# Nanobody replacements against a YkoF domain protein

The target is a thiamin/hydroxymethyl pyrimidine-binding YkoF putative domain-containing protein from *Candidatus* Hakubella thermalkaliphila.

Target sequence: MMMAQVSLYPLAQEDLNPAIEEVWKTFKERGLQYRITPMSTCVWAEEDGRVFSALEEAFARARAHGSAVMVMTVTSGGKVKALLEYL

Starting nanobody, numbered sequentially along the chain: QVQLQESGGGLVQAGGSLRLSCAASGGVSSIKLMAWFRQAPGKAREFAAGIRIESGSTDYEDSVKGRFTISRDNAKNTMYLQMNSLKPEDTAVYYCAANRQGYLPPRHLEYQADYWGKGTQVTVSS

Structure prediction before any mutation:
């Protein structure tokens, strides 16, 4: 099991929402578990590759709206289950 | 647990008016955001209007601005959508949504709403 905490920062855009929404759309379309938090989004899956593949697509889709920075913090193993209790 | 029940849908002529209601029951004191979404045949569900419970501030999708008014009766735990100057393109199933967290804009409840109603049909004939 793997979890990523993801923040997307669109740059030099009048409305930031279209780029940020691509991240959530990607997670939803791929059937991933996720939780939007005040400053980021947590995403998790049992298979590590599902998370990384989704992040790659999410960034590519967000970048179609303009320049962006994506920040990710990733963890794995039994710690993920304990972290989910805080969401 | 919170339950949401929509009512007030129906058939109306173009140019007419309808008032939708969304009654909330259960643990309603925890609700921070409420919104109306709509889904036209063959289209994705879209935001129509939203309200922040504590501040009373409202937000509207551009195509309904000036025609729709969202409001809430705190004593009845009921949200309303007054729809005026209705057009055939307003034909949709209208859904009530609510959230216990207040940090999302109401329009983003499509991605993370705690509660959804079952919907009420609005049909606008020309």

All structures, and the effect of every sequence change, come from computer prediction rather than measurement.

## Y111H

The binder's Y111, in CDR3, lies against the target's helical residues E21, W24 and K25. It hydrogen-bonds to E21 and, through its backbone, to Y34. Would swapping the starting design for the Y111H mutant improve our hit?

Prediction: No, a setback. The mutant has no reliable docked position. Histidine is smaller and more polar, so it may cover W24 and the hydrocarbon part of K25 less well.

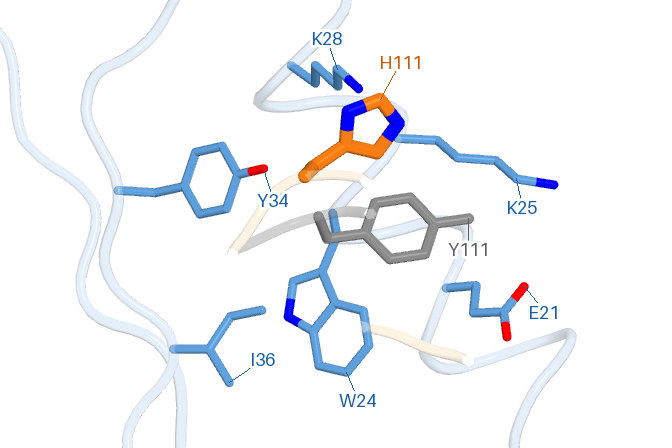
Y111H laid onto the starting pose near E21, W24, K25 and Y34, with the old side chain gray, the new one orange and target residues blue. These views use one predicted model apiece and draw its polar contacts as dashes; the discussion ignores those that don't recur across predictions.

## Y103V and Y111F

The binder's Y103, also in CDR3, covers the target's I36, T37 and P38 and hydrogen-bonds to the I36 backbone. Y111 rests on the target's helix. Is the interaction likely to be reinforced by Y103V with Y111F?

Prediction: No, likely undermined. The binder's placement becomes uncertain. Valine may be too short to stand in for a ring, but this mutant cannot separate the two replacements.

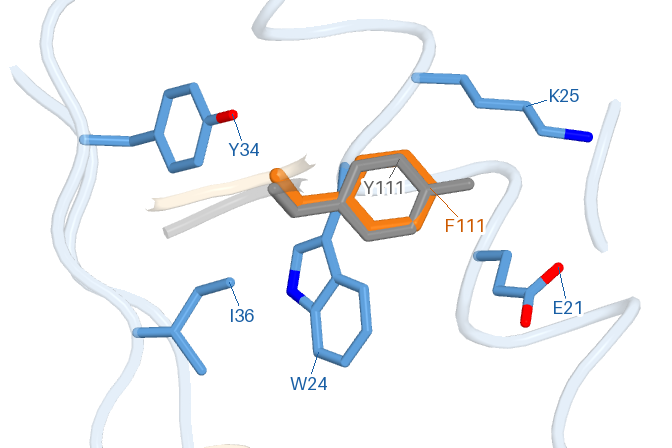
Y111F with target residues E21, W24, K25 and Y34.

## H108R

The binder's H108, in CDR3, hydrogen-bonds to the target's E21 and leans against W24. Does H108R improve predicted binding, or is it a liability?

Prediction: It's a liability. No dependable pose emerges. Arginine could in principle pair with E21, but its long, flexible chain may fit poorly where a compact ring meets both E21 and W24.

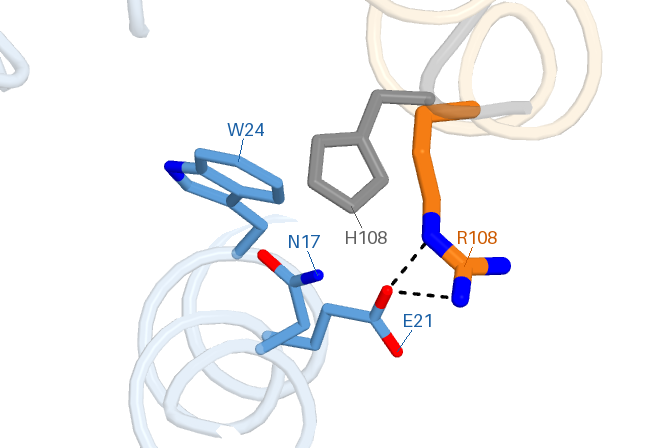
H108R with target residues N17, E21 and W24.

## P105K

The binder's P105, in CDR3, makes no lasting contact with the target. Would the P105K mutant make a better hit than the starting design?

Prediction: Yes, an improvement, and this mutant becomes the current lead. K105 only grazes the target's N17, which hardly explains the gain. Removing proline's backbone constraint may let the loop settle more favorably.

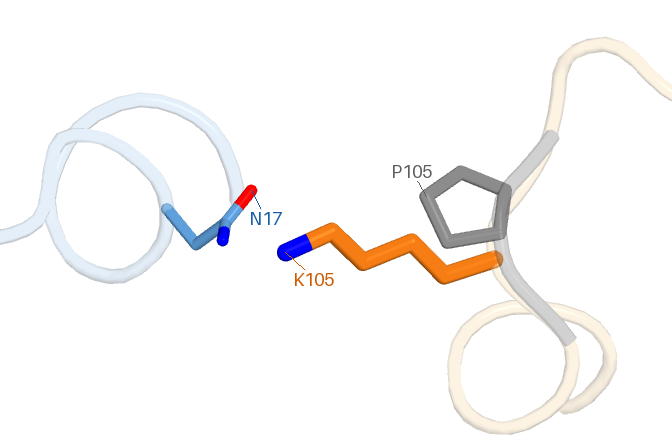
P105K with target residue N17.

## Y103F and Y111F

In the current lead, Y103 keeps its hold on the target's I36, T37 and P38, including the hydrogen bond. Y111 now lies against W24, K25 and K28, with its backbone bonded to Y34. Is the interaction likely to be reinforced by making both phenylalanine?

Prediction: Yes, likely reinforced, so both replacements join K105 in the current lead. The rings keep their neighbors, and the bond to Y34 survives. The hydrogen bond from 103 disappears, as does a salt bridge between the binder's D114 and the target's R35. Nonpolar contact may matter more here than either hydroxyl, though neither replacement can be credited alone.

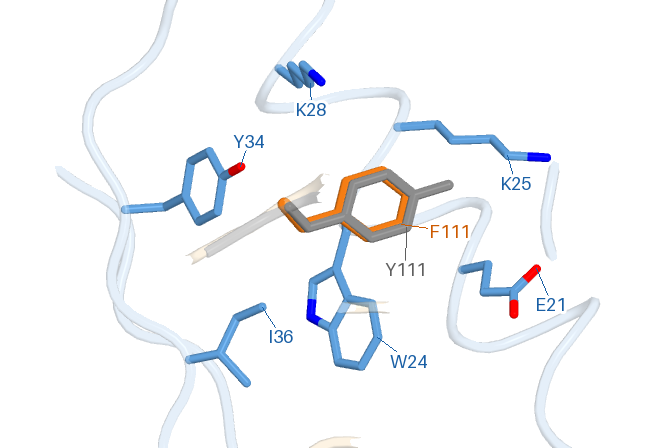
Y111F with target residues W24, K25, K28 and Y34.

## F103V and F111I

The binder's F103 covers the target's I36, T37 and P38, while F111 meets W24, K25 and K28. Do F103V and F111I together help predicted binding, or are they a liability?

Prediction: They're a major liability. The mutant cannot be placed with confidence. Both new side chains are hydrophobic, but their short, branched shapes probably cannot reproduce a ring's broad face. The fault could lie with either or both.

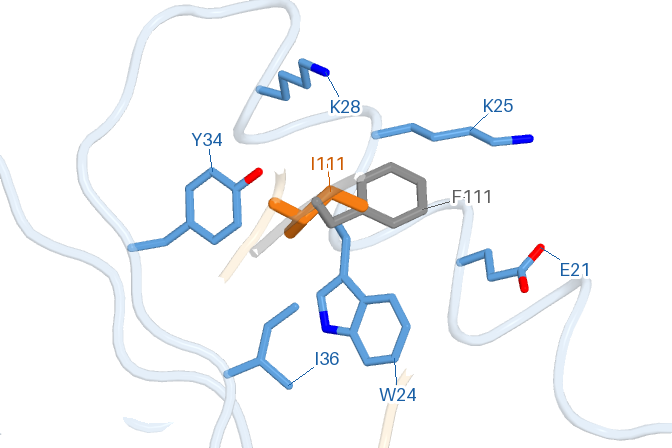
F111I with target residues W24, K25, K28 and Y34.

## F103W and K105R

The binder's F103 sits where the target's strand residues I36 and T37 lead into the loop at P38, and K105 brushes N17. Would swapping the current lead for the F103W, K105R mutant improve our hit?

Prediction: No, a setback. W103 keeps the same partners, and R105 lightly touches N17 and E21, so lost contacts do not explain it. Tryptophan may be too bulky, but the pair leaves the cause open.

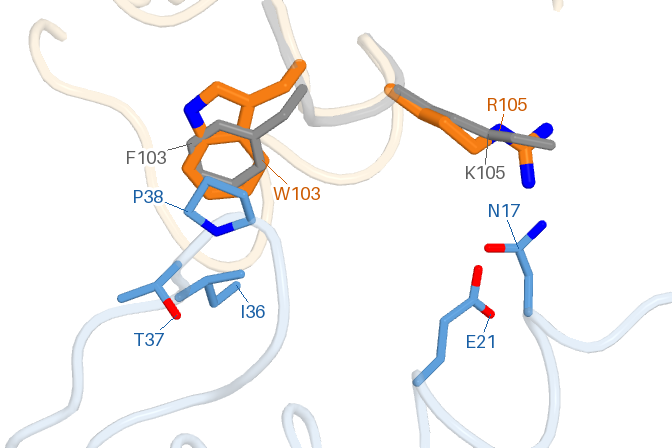
F103W and K105R with target residues N17, E21, I36, T37 and P38.

## F103A

The ring of the binder's F103 spans the target's I36, T37 and P38. Is the interaction likely to be reinforced by F103A?

Prediction: No, likely severely undermined. A103 reaches only P38. The binder's H108 also loses contact with the target's N17, and F111 with K28. The ring therefore seems both to cover the strand and to steady the rest of CDR3.

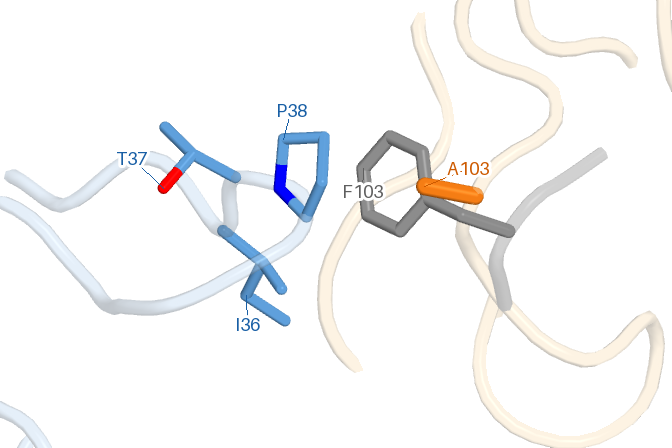
F103A with target residues I36, T37 and P38.

## F111W

The binder's F111 nestles against the target's W24, K25 and K28 and bonds to Y34 through its backbone. Does F111W improve predicted binding, or is it a liability?

Prediction: It's a serious liability. W111 retains those contacts, and the binder's D114 regains its salt bridge with R35, but the binder's E110 loses its own with K28. The larger ring may crowd this part of the helix, though the contacts only partly explain so large a drop.

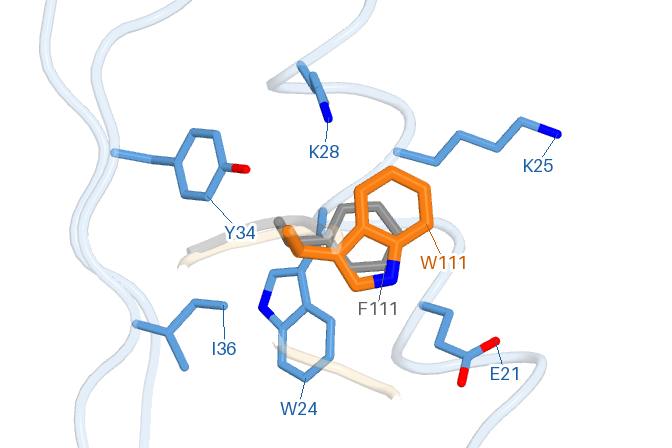
F111W with target residues W24, K25, K28 and Y34.

## F103L

The binder's F103 presents a flat surface to the target's I36, T37 and P38. Would the F103L mutant make a better hit than the current lead?

Prediction: No, a large setback. Like alanine, leucine touches only P38, and the return of the binder's D114 salt bridge to R35 does not compensate. Hydrophobicity alone appears insufficient without the ring's reach and shape.

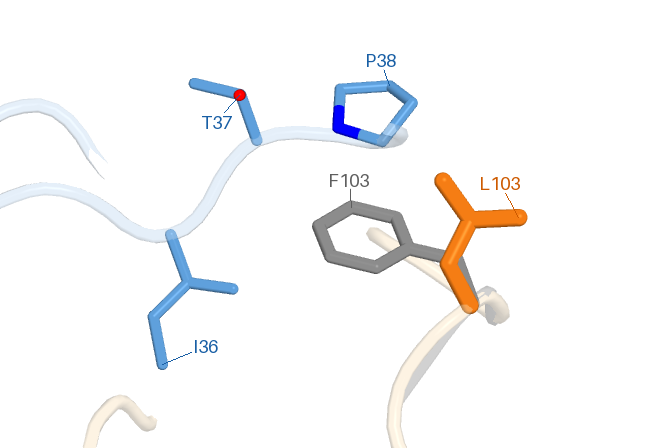
F103L with target residues I36, T37 and P38.

## F103L and F111L

The binder's F103 rests on the target's strand and adjoining loop, and F111 on its helix. Is the interaction likely to be reinforced by leucine at both positions?

Prediction: No, likely badly undermined. There is no trustworthy pose from which to read contacts. F103L is already very costly alone, so this shows only that F111L does not rescue it.

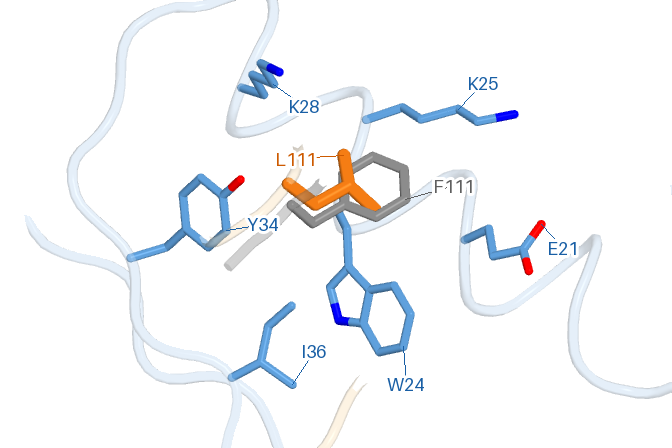
F111L with target residues W24, K25, K28 and Y34.

## L104E

The binder's L104, in CDR3, presses against the target's I36. Does L104E improve predicted binding, or is it a liability?

Prediction: It's a major liability. E104 only skims I36, and the binder's F111 loses contact with K28. A carboxylate is costly to shield from water and gains little from an isoleucine, which probably explains the mismatch.

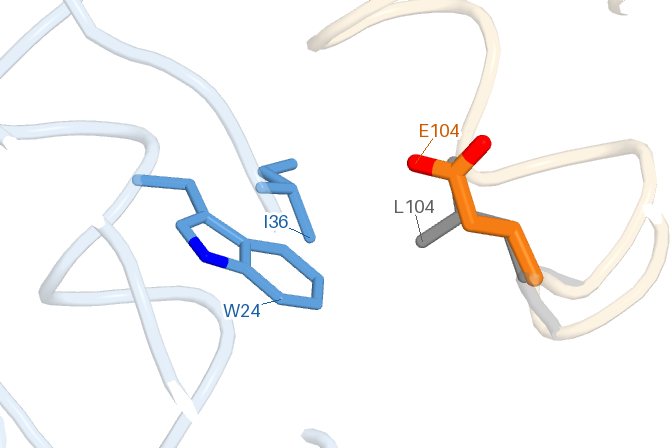
L104E with target residues W24 and I36.

## V28T

The binder's V28 lies in CDR1 and has no persistent target contact. Would swapping the current lead for the V28T mutant improve our hit?

Prediction: No, it's a lateral change, and V28 stays. T28 also remains clear of the target. A side chain of similar shape away from the interface would be expected to matter little.

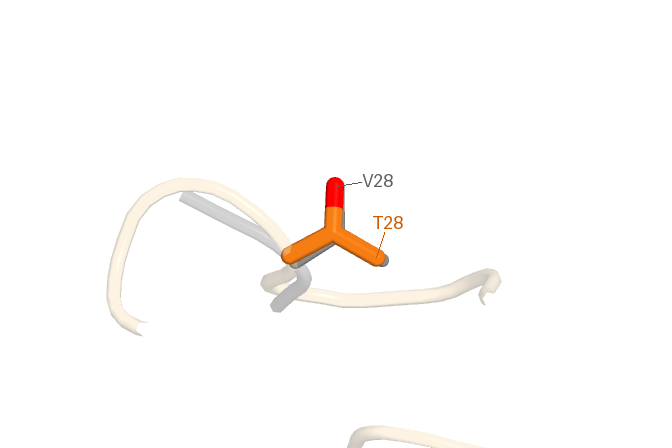
V28T, with no target residue close enough to be drawn.

## K105R

The binder's K105 makes glancing contact with the target's N17. Is the interaction likely to be reinforced by K105R alone?

Prediction: No, likely left as is, and the current lead keeps K105. Arginine brushes N17 much as lysine does, so either long, positive side chain seems acceptable. This points to tryptophan as the likelier cause of the setback with F103W and K105R.

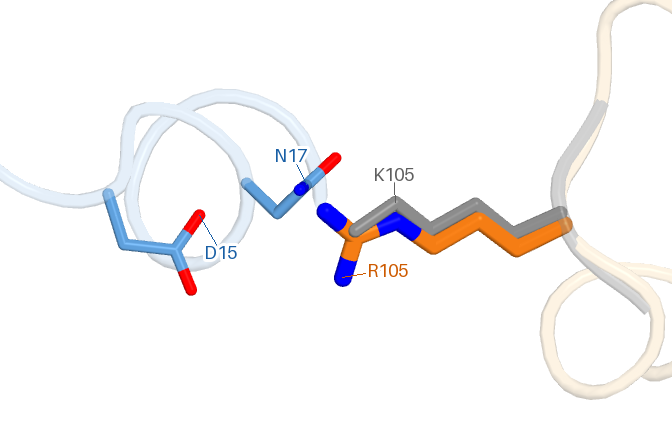
K105R with target residues D15 and N17.

## F103Y

The binder's F103 lies across the target's I36, T37 and P38 without hydrogen-bonding to them. Does F103Y improve predicted binding, or is it a liability?

Prediction: Neither; it's neutral, and F103 stays. Tyrosine keeps the ring contacts and restores the hydrogen bond to the I36 backbone. The binder's D114 pairs with R35 again, while its E110 parts from K28. The hydroxyl seems optional, which suggests that Y111F supplied most of the gain when both tyrosines became phenylalanine.

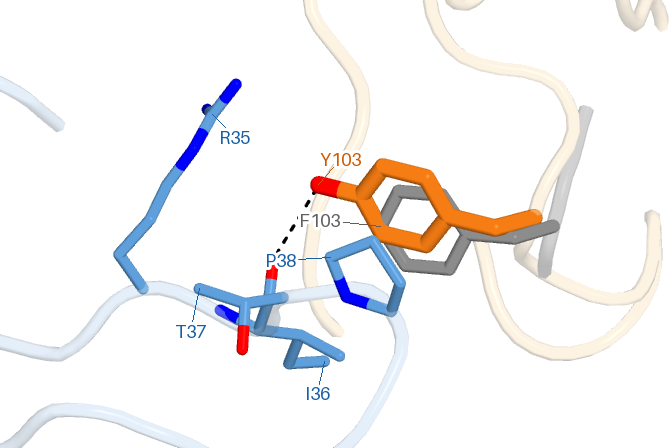
F103Y with target residues R35, I36, T37 and P38.

## F103D and Q112F

The binder's F103 covers the target's I36, T37 and P38. Its Q112, also in CDR3, lies along R35 and I36 and hydrogen-bonds to the I36 backbone. Would the F103D, Q112F mutant make a better hit than the current lead?

Prediction: No, a large setback. No convincing pose is found. Aspartate puts a charge where a ring fits, and phenylalanine lacks glutamine's hydrogen-bonding amide. Either could be responsible.

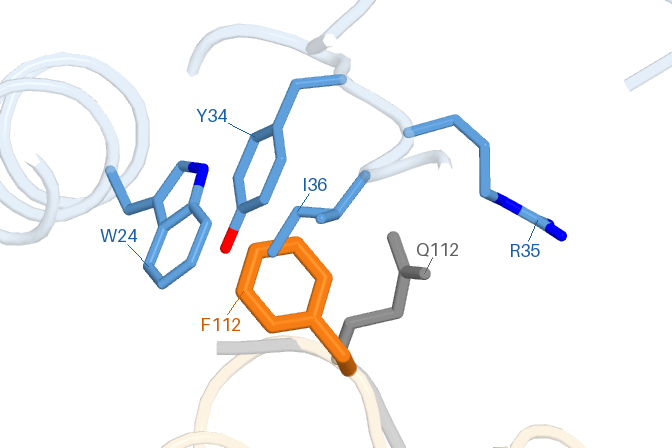
Q112F laid onto the current lead's pose, with target residues W24, Y34, R35 and I36.

## K105P and F111Y

The binder's K105 grazes the target's N17, and F111 meets W24, K25 and K28. Is the interaction likely to be reinforced by restoring the original proline and tyrosine?

Prediction: No, likely undermined. P105 makes no lasting contact, and Y111 touches E21 in place of K28 while keeping W24, K25 and the bond to Y34. The binder's Q101 and D114 gain polar contacts with R35, but its L104 leaves I36 and its E110 loses the salt bridge to K28. The loop seems to sit less favorably, in keeping with the earlier gains, though the two reversals are not separated here.

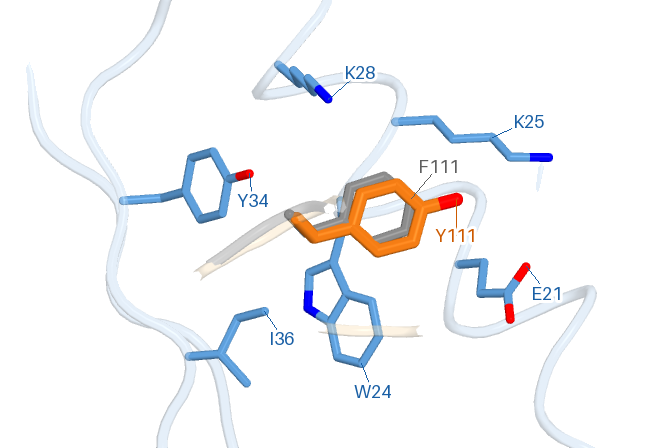
F111Y with target residues E21, W24, K25, K28 and Y34.

## What this target wants from a binder

The best design carries Y103F, P105K and Y111F. It is predicted to be far better than the start, with moderate confidence in its interface.

Final sequence: QVQLQESGGGLVQAGGSLRLSCAASGGVSSIKLMAWFRQAPGKAREFAAGIRIESGSTDYEDSVKGRFTISRDNAKNTMYLQMNSLKPEDTAVYYCAANRQGFLKPRHLEFQADYWGKGTQVTVSS

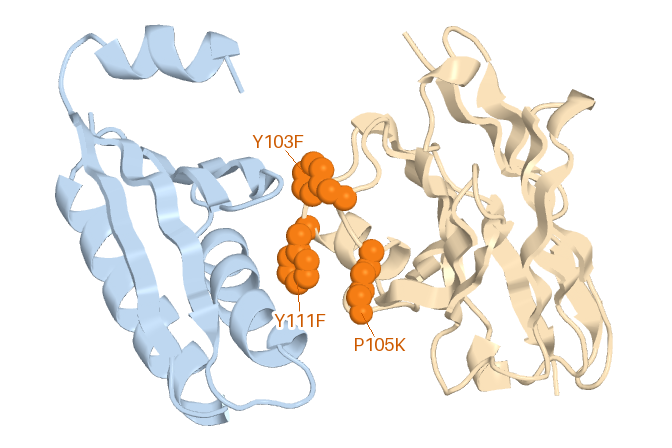
The final complex, with the target pale blue, the binder pale orange and the side chains that differ from the start as orange spheres.

The predictions favor a CDR3 that sets one six-membered aromatic ring on each of two target patches. Binder position 103 takes phenylalanine or tyrosine over I36, T37 and P38. Position 111 does best with phenylalanine against W24, K25 and K28, its backbone bonded to Y34.

Around these, the predictions favor nonpolar leucine at 104 against the target's I36, histidine at 108 between N17, E21 and W24, and lysine or arginine at 105. The binder's E110 pairs with K28 and its Q112 bonds to the I36 backbone, but neither is tested alone.

The modelled results argue against alanine, leucine and probably tryptophan at 103, histidine or tryptophan at 111, glutamate at 104, proline at 105 and arginine at 108. Extra polar contacts with the target's R35 bring no evident benefit, and well-fitted rings appear to count for more.